User: How does this antibody Fv sit on its target, a DUF4354 family protein from the Brucella/Ochrobactrum group?

Target: MYKKYFIATFVAFSSLAMAQASYAETASTNDLMIIATPKTQSATSSGYKVFFSQTFDIGVANTGATDINLDKVCFIALGDKGKTFNADTIDQKLTSGLLKSGESVKGFAAFAGSDKSIYDVRIVKASESCK

Starting design: VH: EVQLVQSGAEVKKPGASVKVSCKASGYHFTDYNMHWVRQAPGQGLEWIGYIVPYDGFTTYRRKFQGRVTMTADTSTSTVYMELSSLRSEDTAVYYCAREIGPGPYFTLEYWGQGTLVTVSS VL: DVQVTQSPSSLSASVGDRVTITCRSSQSIRRINGKFTFSWYLHKPGKAPQLLIYEADKRLSGVPDRFSGSGSGTDFTLTISSLQPEDFATYYCQQSVPHDWTFGQGTKVEIK

Model: All structures and outcomes here are computed predictions, unconfirmed by experiment. Numbering runs sequentially along each chain. The heavy loops cover target residues 41 to 50, with heavy Phe57 against Gln41, Ser42, Ala43 and also Tyr119. Light Ser28, Arg30 and Ile32 pair backbones with target Gln92, Ile90 and Asp88, while light Arg31 forms a salt bridge with Asp88.

User: Give me a call on light I29K+I32H: keep, cut, or indifferent?

Model: Indifferent; predicted binding is flat, so the start remains the parent sequence. Light Lys29 rests on target Phe108 as isoleucine does. Light His32 loses packing against target Asp88 but retains the backbone hydrogen bond, which may explain the tolerance.

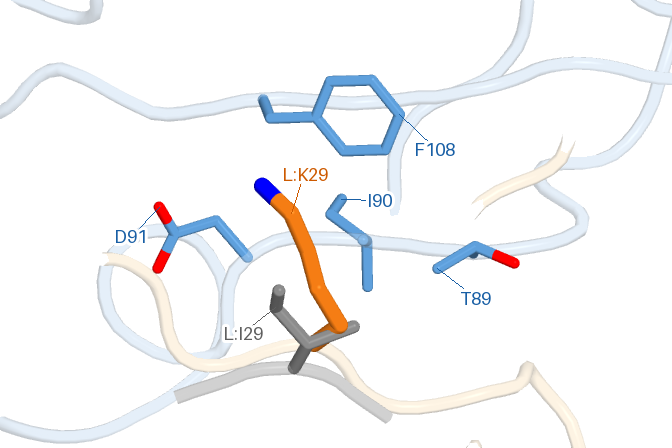
Light I29K, old side chain gray and new orange, with target Thr89, Ile90, Asp91 and Phe108 in blue. Each close-up shows one of several predicted models, with close polar atoms joined by dashes; the text goes by what most predictions agree on, which may be fewer bonds.

User: If the binder carried heavy Y54S+F57N, would binding get stronger?

Model: No, it is predicted to weaken. Heavy Tyr54 covers target Val50, and heavy Phe57 the patch around target Ala43. Small polar replacements probably sacrifice that coverage, though the variant cannot be placed reliably.

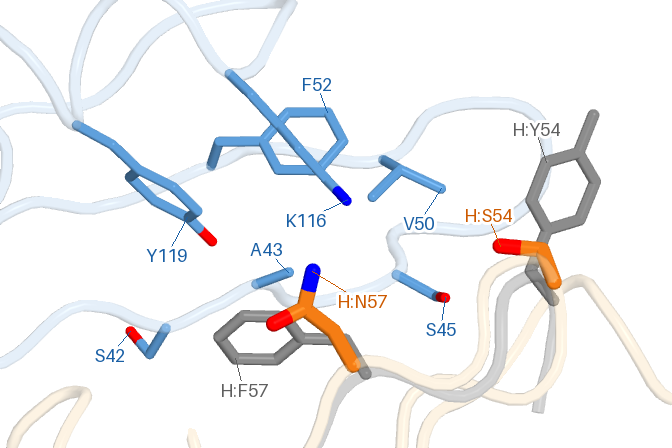
Heavy Y54S+F57N with target Ser42, Ala43, Val50 and Tyr119.

User: Does heavy D55T+G103L leave binding intact?

Model: No, it impairs modelled binding. Heavy Asp55 only grazes target Val50 and Phe52, and heavy Gly103 skims target Ser45 and Ser46. With the new pose uncertain, these faint contacts leave the decline unexplained.

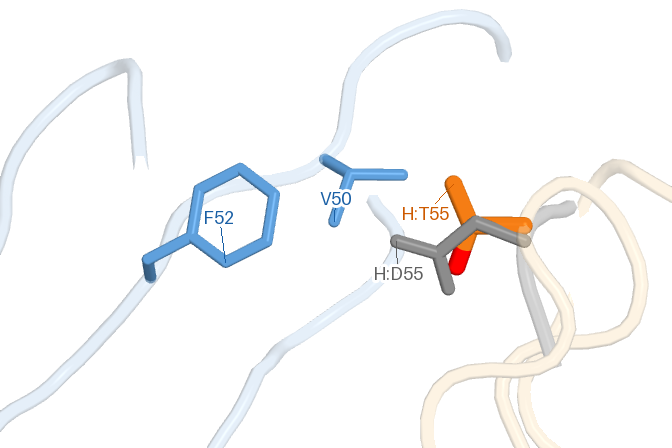
Heavy D55T with target Val50 and Phe52.

User: Is binding lost with heavy V52N + light F36Y?

Model: Yes, predicted binding declines sharply. Heavy Val52 nestles against target Ala43 and Val50, whereas light Phe36 hardly reaches target Gln92. Asparagine may suit valine's nonpolar spot poorly, but no dependable pose emerges, and either substitution could be responsible.

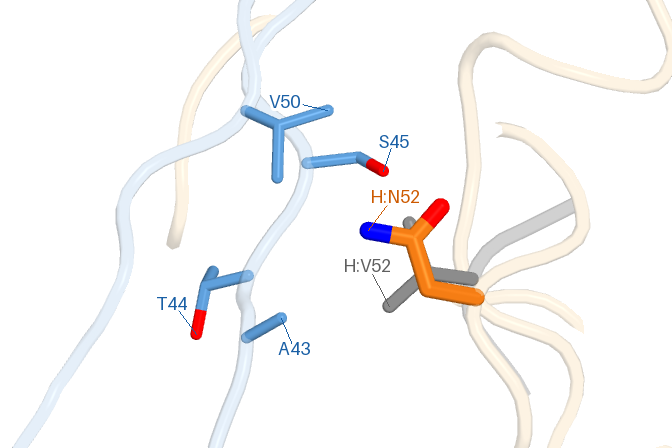
Heavy V52N with target Ala43, Thr44, Ser45 and Val50.

User: Keep, cut, or indifferent on heavy Y32L + light R30I?

Model: Keep; computed binding improves, making this the parent sequence. Heavy Leu32, like tyrosine, just brushes target Ser45. Light Ile30 preserves arginine's backbone bond to target Ile90 and its packing against Gln92. These unchanged contacts do not explain the gain.

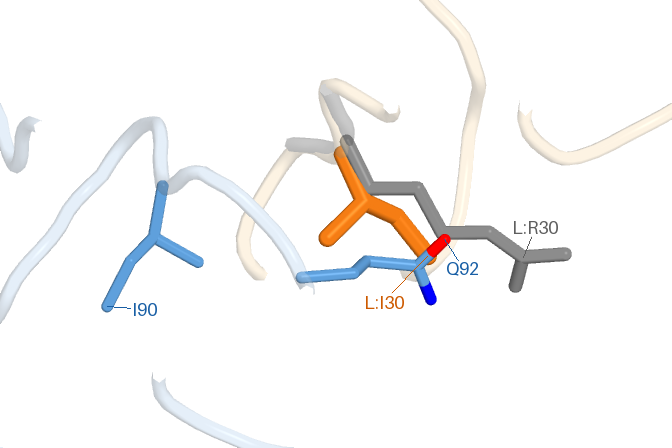
Light R30I with target Ile90 and Gln92.

User: Would heavy F57H + light S28Q strengthen binding?

Model: No, it is expected to weaken instead. Heavy His57 adds a hydrogen bond to the target Gln41 backbone but gives up Ala43 and Tyr119. Light Gln28 holds target Gln92 only through the backbone, without serine's additional bond and packing. Those losses plausibly outweigh the new bond.

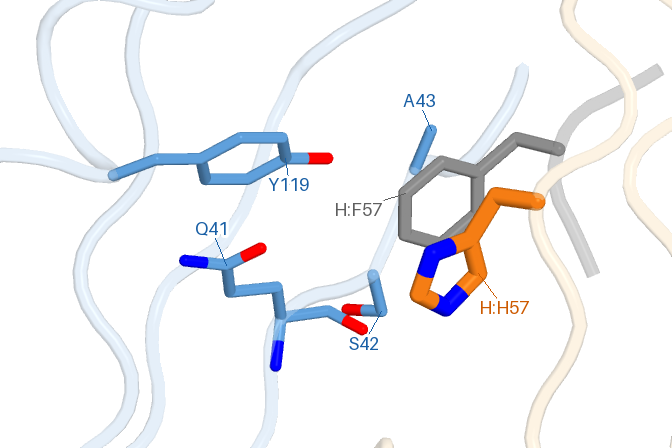
Heavy F57H with target Gln41, Ser42, Ala43 and Tyr119.

User: Does binding survive heavy Y50N+G101A?

Model: Yes, and it is predicted to improve, so both join the parent sequence. Heavy Asn50 keeps tyrosine's hydrogen bond to the target Ala43 backbone, though not its packing. Heavy Ala101 reaches target Tyr48, where glycine has no lasting contact, and heavy Glu99 gains a bond to the target Ser45 backbone. A methyl against an aromatic ring may help, but this round isolates neither substitution.

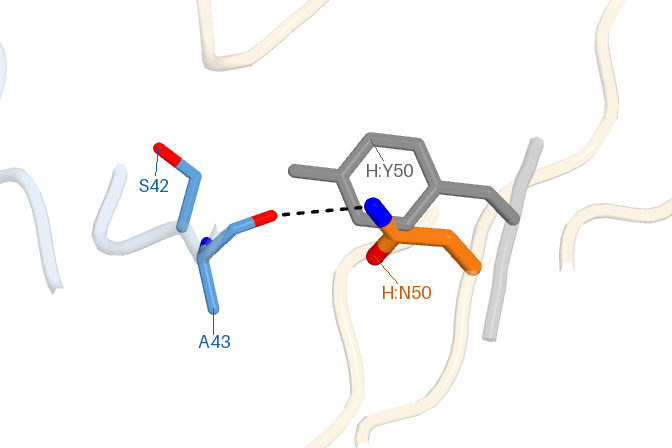
Heavy Y50N with target Ser42 and Ala43.

User: Is binding lost with light R31L+P98R?

Model: Yes, modelled binding falls steeply. Light Leu31 forfeits the salt bridge to target Asp88. Light Arg98 makes its own, plus hydrogen bonds to target Thr44 and Ser53, but loses proline's contacts with Ser42 and Thr89. Apparently a relocated charge cannot replace the original arrangement.

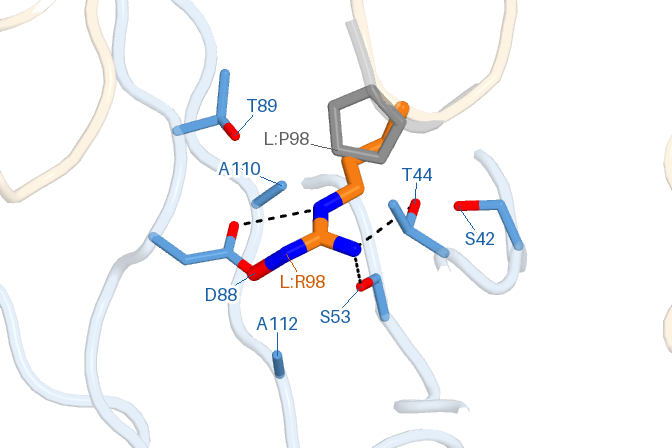
Light P98R with target Thr44, Ser53, Asp88, Thr89 and Ala110.

User: What is your call on heavy P104Q + light I30Q?

Model: Cut; predicted binding worsens. Heavy Gln104 trades proline's contact with target Ser46 for Thr44 and Phe51, and light Gln30 adds a hydrogen bond to target Gln92. Meanwhile, heavy Asp31 and Leu32 leave target Tyr48. Losing proline's rigidity may shift the heavy loops.

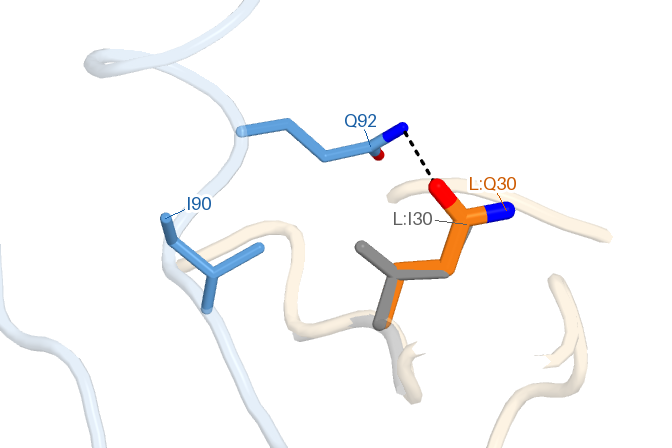
Light I30Q with target Ile90 and Gln92.

User: With heavy D31L + light S28T, would binding get stronger?

Model: No, computed binding stays about the same, and the parent sequence stands. Heavy Leu31 lies against target Tyr48 just as aspartate does. Light Thr28 keeps the backbone bond and packing with target Gln92, suggesting that serine's extra hydrogen bond is dispensable.

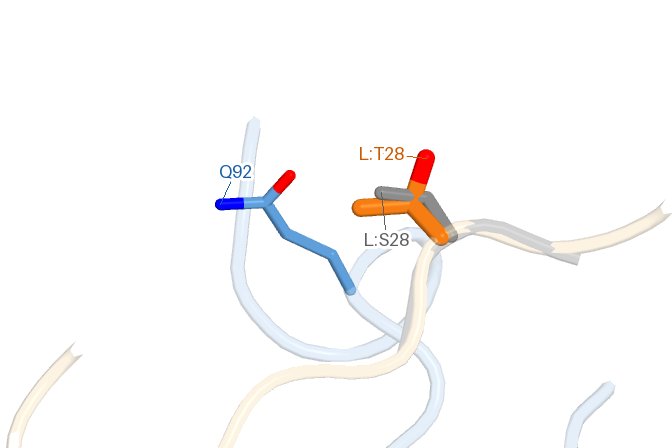
Light S28T with target Gln92.

User: Does heavy E99Y + light S28F leave binding intact?

Model: No, predicted binding suffers. Heavy Tyr99 still meets target Thr44 and the Ser45 backbone, but loses glutamate's packing and side-chain bond with Ser45. Light Phe28 keeps the same contacts as the tolerated threonine, so suspicion leans toward the heavy substitution, although phenylalanine's bulk could matter.

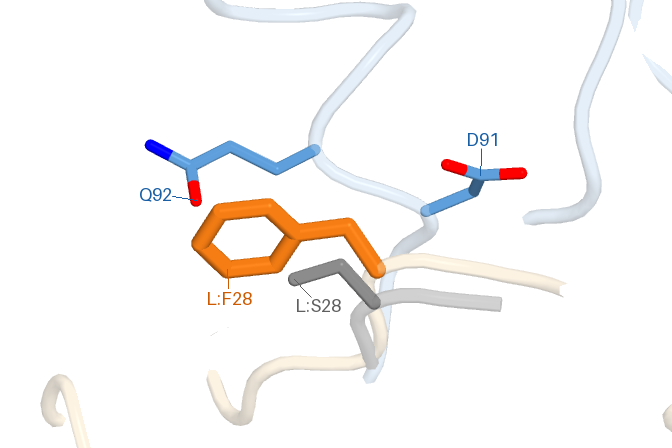
Light S28F with target Asp91 and Gln92.

User: Is binding lost with light I32A+H99D?

Model: No, modelled binding gains, and this becomes the parent sequence. Light Ala32 holds target Asp88 while releasing Asn86. Light Asp99 gives up histidine's contacts with target Thr55 and adds a hydrogen bond to Thr40. Nearby target Lys39 might favor the negative charge, though no salt bridge appears and either substitution could contribute.

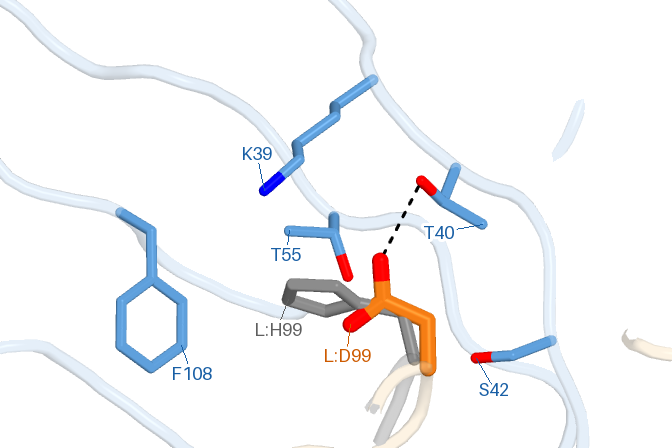
Light H99D with target Lys39, Thr40 and Thr55.

User: Keep, cut, or indifferent on heavy L32Y+D55V?

Model: Indifferent; predicted binding is level, so neither carries forward. Heavy Tyr32 loses leucine's contact with target Tyr48. Heavy Val55 exchanges a salt bridge to target Lys116 for nonpolar contact with Val50, which may offset the losses.

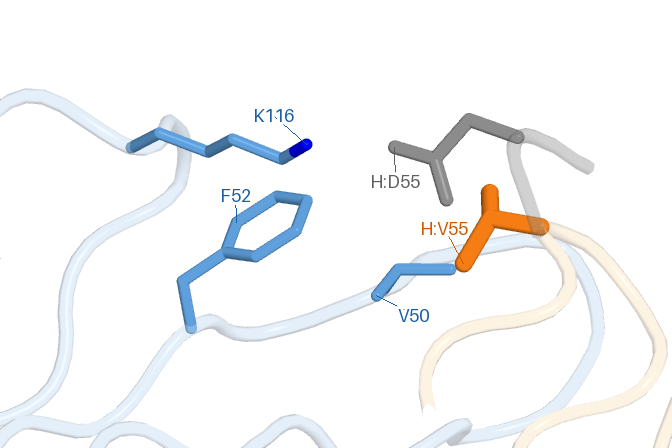
Heavy D55V with target Val50, Phe52 and Lys116.

User: Would heavy F106D + light N33S make binding stronger?

Model: No, the prediction is weaker binding. Heavy Phe106 leans on target Thr44, and aspartate lets that contact go. Light position 33 has no consistent target contact either way, making the lost ring the likelier cause.

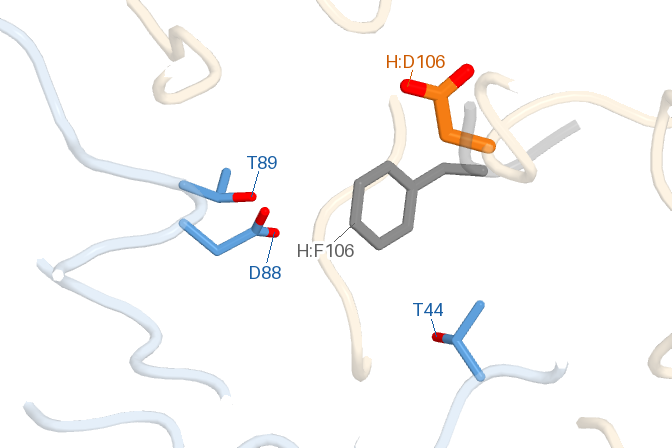
Heavy F106D with target Thr44, Asp88 and Thr89.

User: Does binding stay intact with heavy L32Y+N50Y?

Model: No, computed binding is impaired. Both restored tyrosines merely graze the target, losing the Tyr48 packing and Ala43 backbone bond, and heavy Glu99 loses its bonds to target Ser45. Since L32Y is tolerated alongside D55V, asparagine probably matters at heavy position 50.

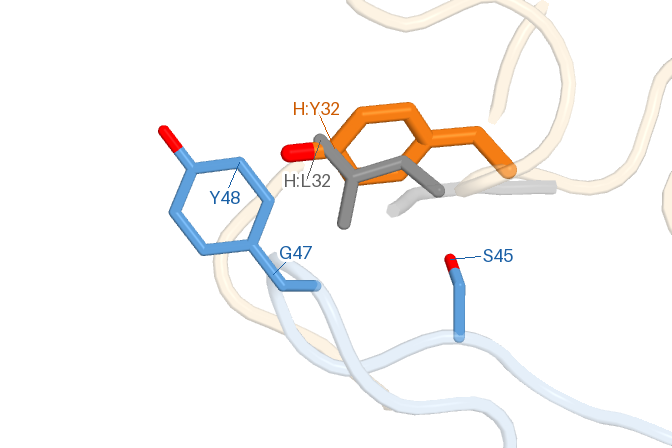
Heavy L32Y with target Ser45, Gly47 and Tyr48.

User: Is binding lost with heavy L32Y+V52N?

Model: Yes, it is predicted to decline. Heavy Asn52 swaps valine's packing against target Val50 for a hydrogen bond to Ser45, while heavy positions 32 and 101 both lose target Tyr48. Both rounds containing V52N fare worse, suggesting a nonpolar preference, though neither tests it alone.

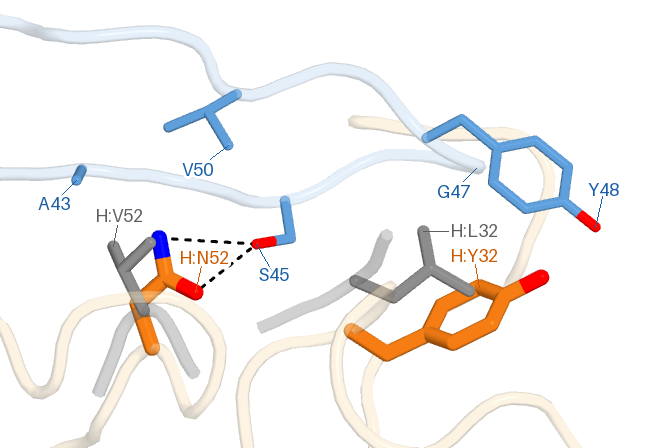
Heavy L32Y+V52N with target Ala43, Ser45, Tyr48 and Val50.

User: Which design comes out best?

Model: The one carrying heavy Y32L+Y50N+G101A and light R30I+I32A+H99D. Its predicted binding is far better than the start's, with moderate confidence in the modelled interface.

Final design: VH: EVQLVQSGAEVKKPGASVKVSCKASGYHFTDLNMHWVRQAPGQGLEWIGNIVPYDGFTTYRRKFQGRVTMTADTSTSTVYMELSSLRSEDTAVYYCAREIAPGPYFTLEYWGQGTLVTVSS VL: DVQVTQSPSSLSASVGDRVTITCRSSQSIIRANGKFTFSWYLHKPGKAPQLLIYEADKRLSGVPDRFSGSGSGTDFTLTISSLQPEDFATYYCQQSVPDDWTFGQGTKVEIK

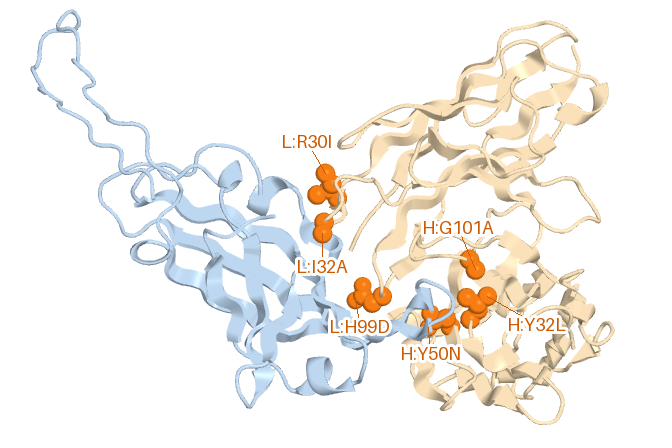
The final complex, target pale blue and binder pale orange, with side chains that differ from the start as orange spheres.

User: What does this target want from a binder?

Model: Because substitutions come in pairs, individual preferences are inferences. On the heavy chain, the predictions favor aromatic Phe57 across target Gln41 to Ala43 and Tyr119, nonpolar Val52 on target Val50, and small Ala101 on target Tyr48. Polar heavy Asn33, Asn50 and Glu99 supply hydrogen bonds to target Ala43 and Ser45, while the rings of heavy Pro104 and Phe106 cover target Ser46 and Thr44.

On the light chain, they favor backbone pairing with target Asp88, Ile90 and Gln92, using serine or threonine at 28, isoleucine at 30 and as little as alanine at 32. They also favor positive light Arg31 beside target Asp88, compact light Pro98 against target Ala110, and light Asp99 bonded to target Thr40.

The predictions argue against making the nonpolar heavy contacts polar, putting tyrosine at heavy 50 or 99, or relocating the salt bridge to target Asp88. An added hydrogen bond often fails to repay lost packing.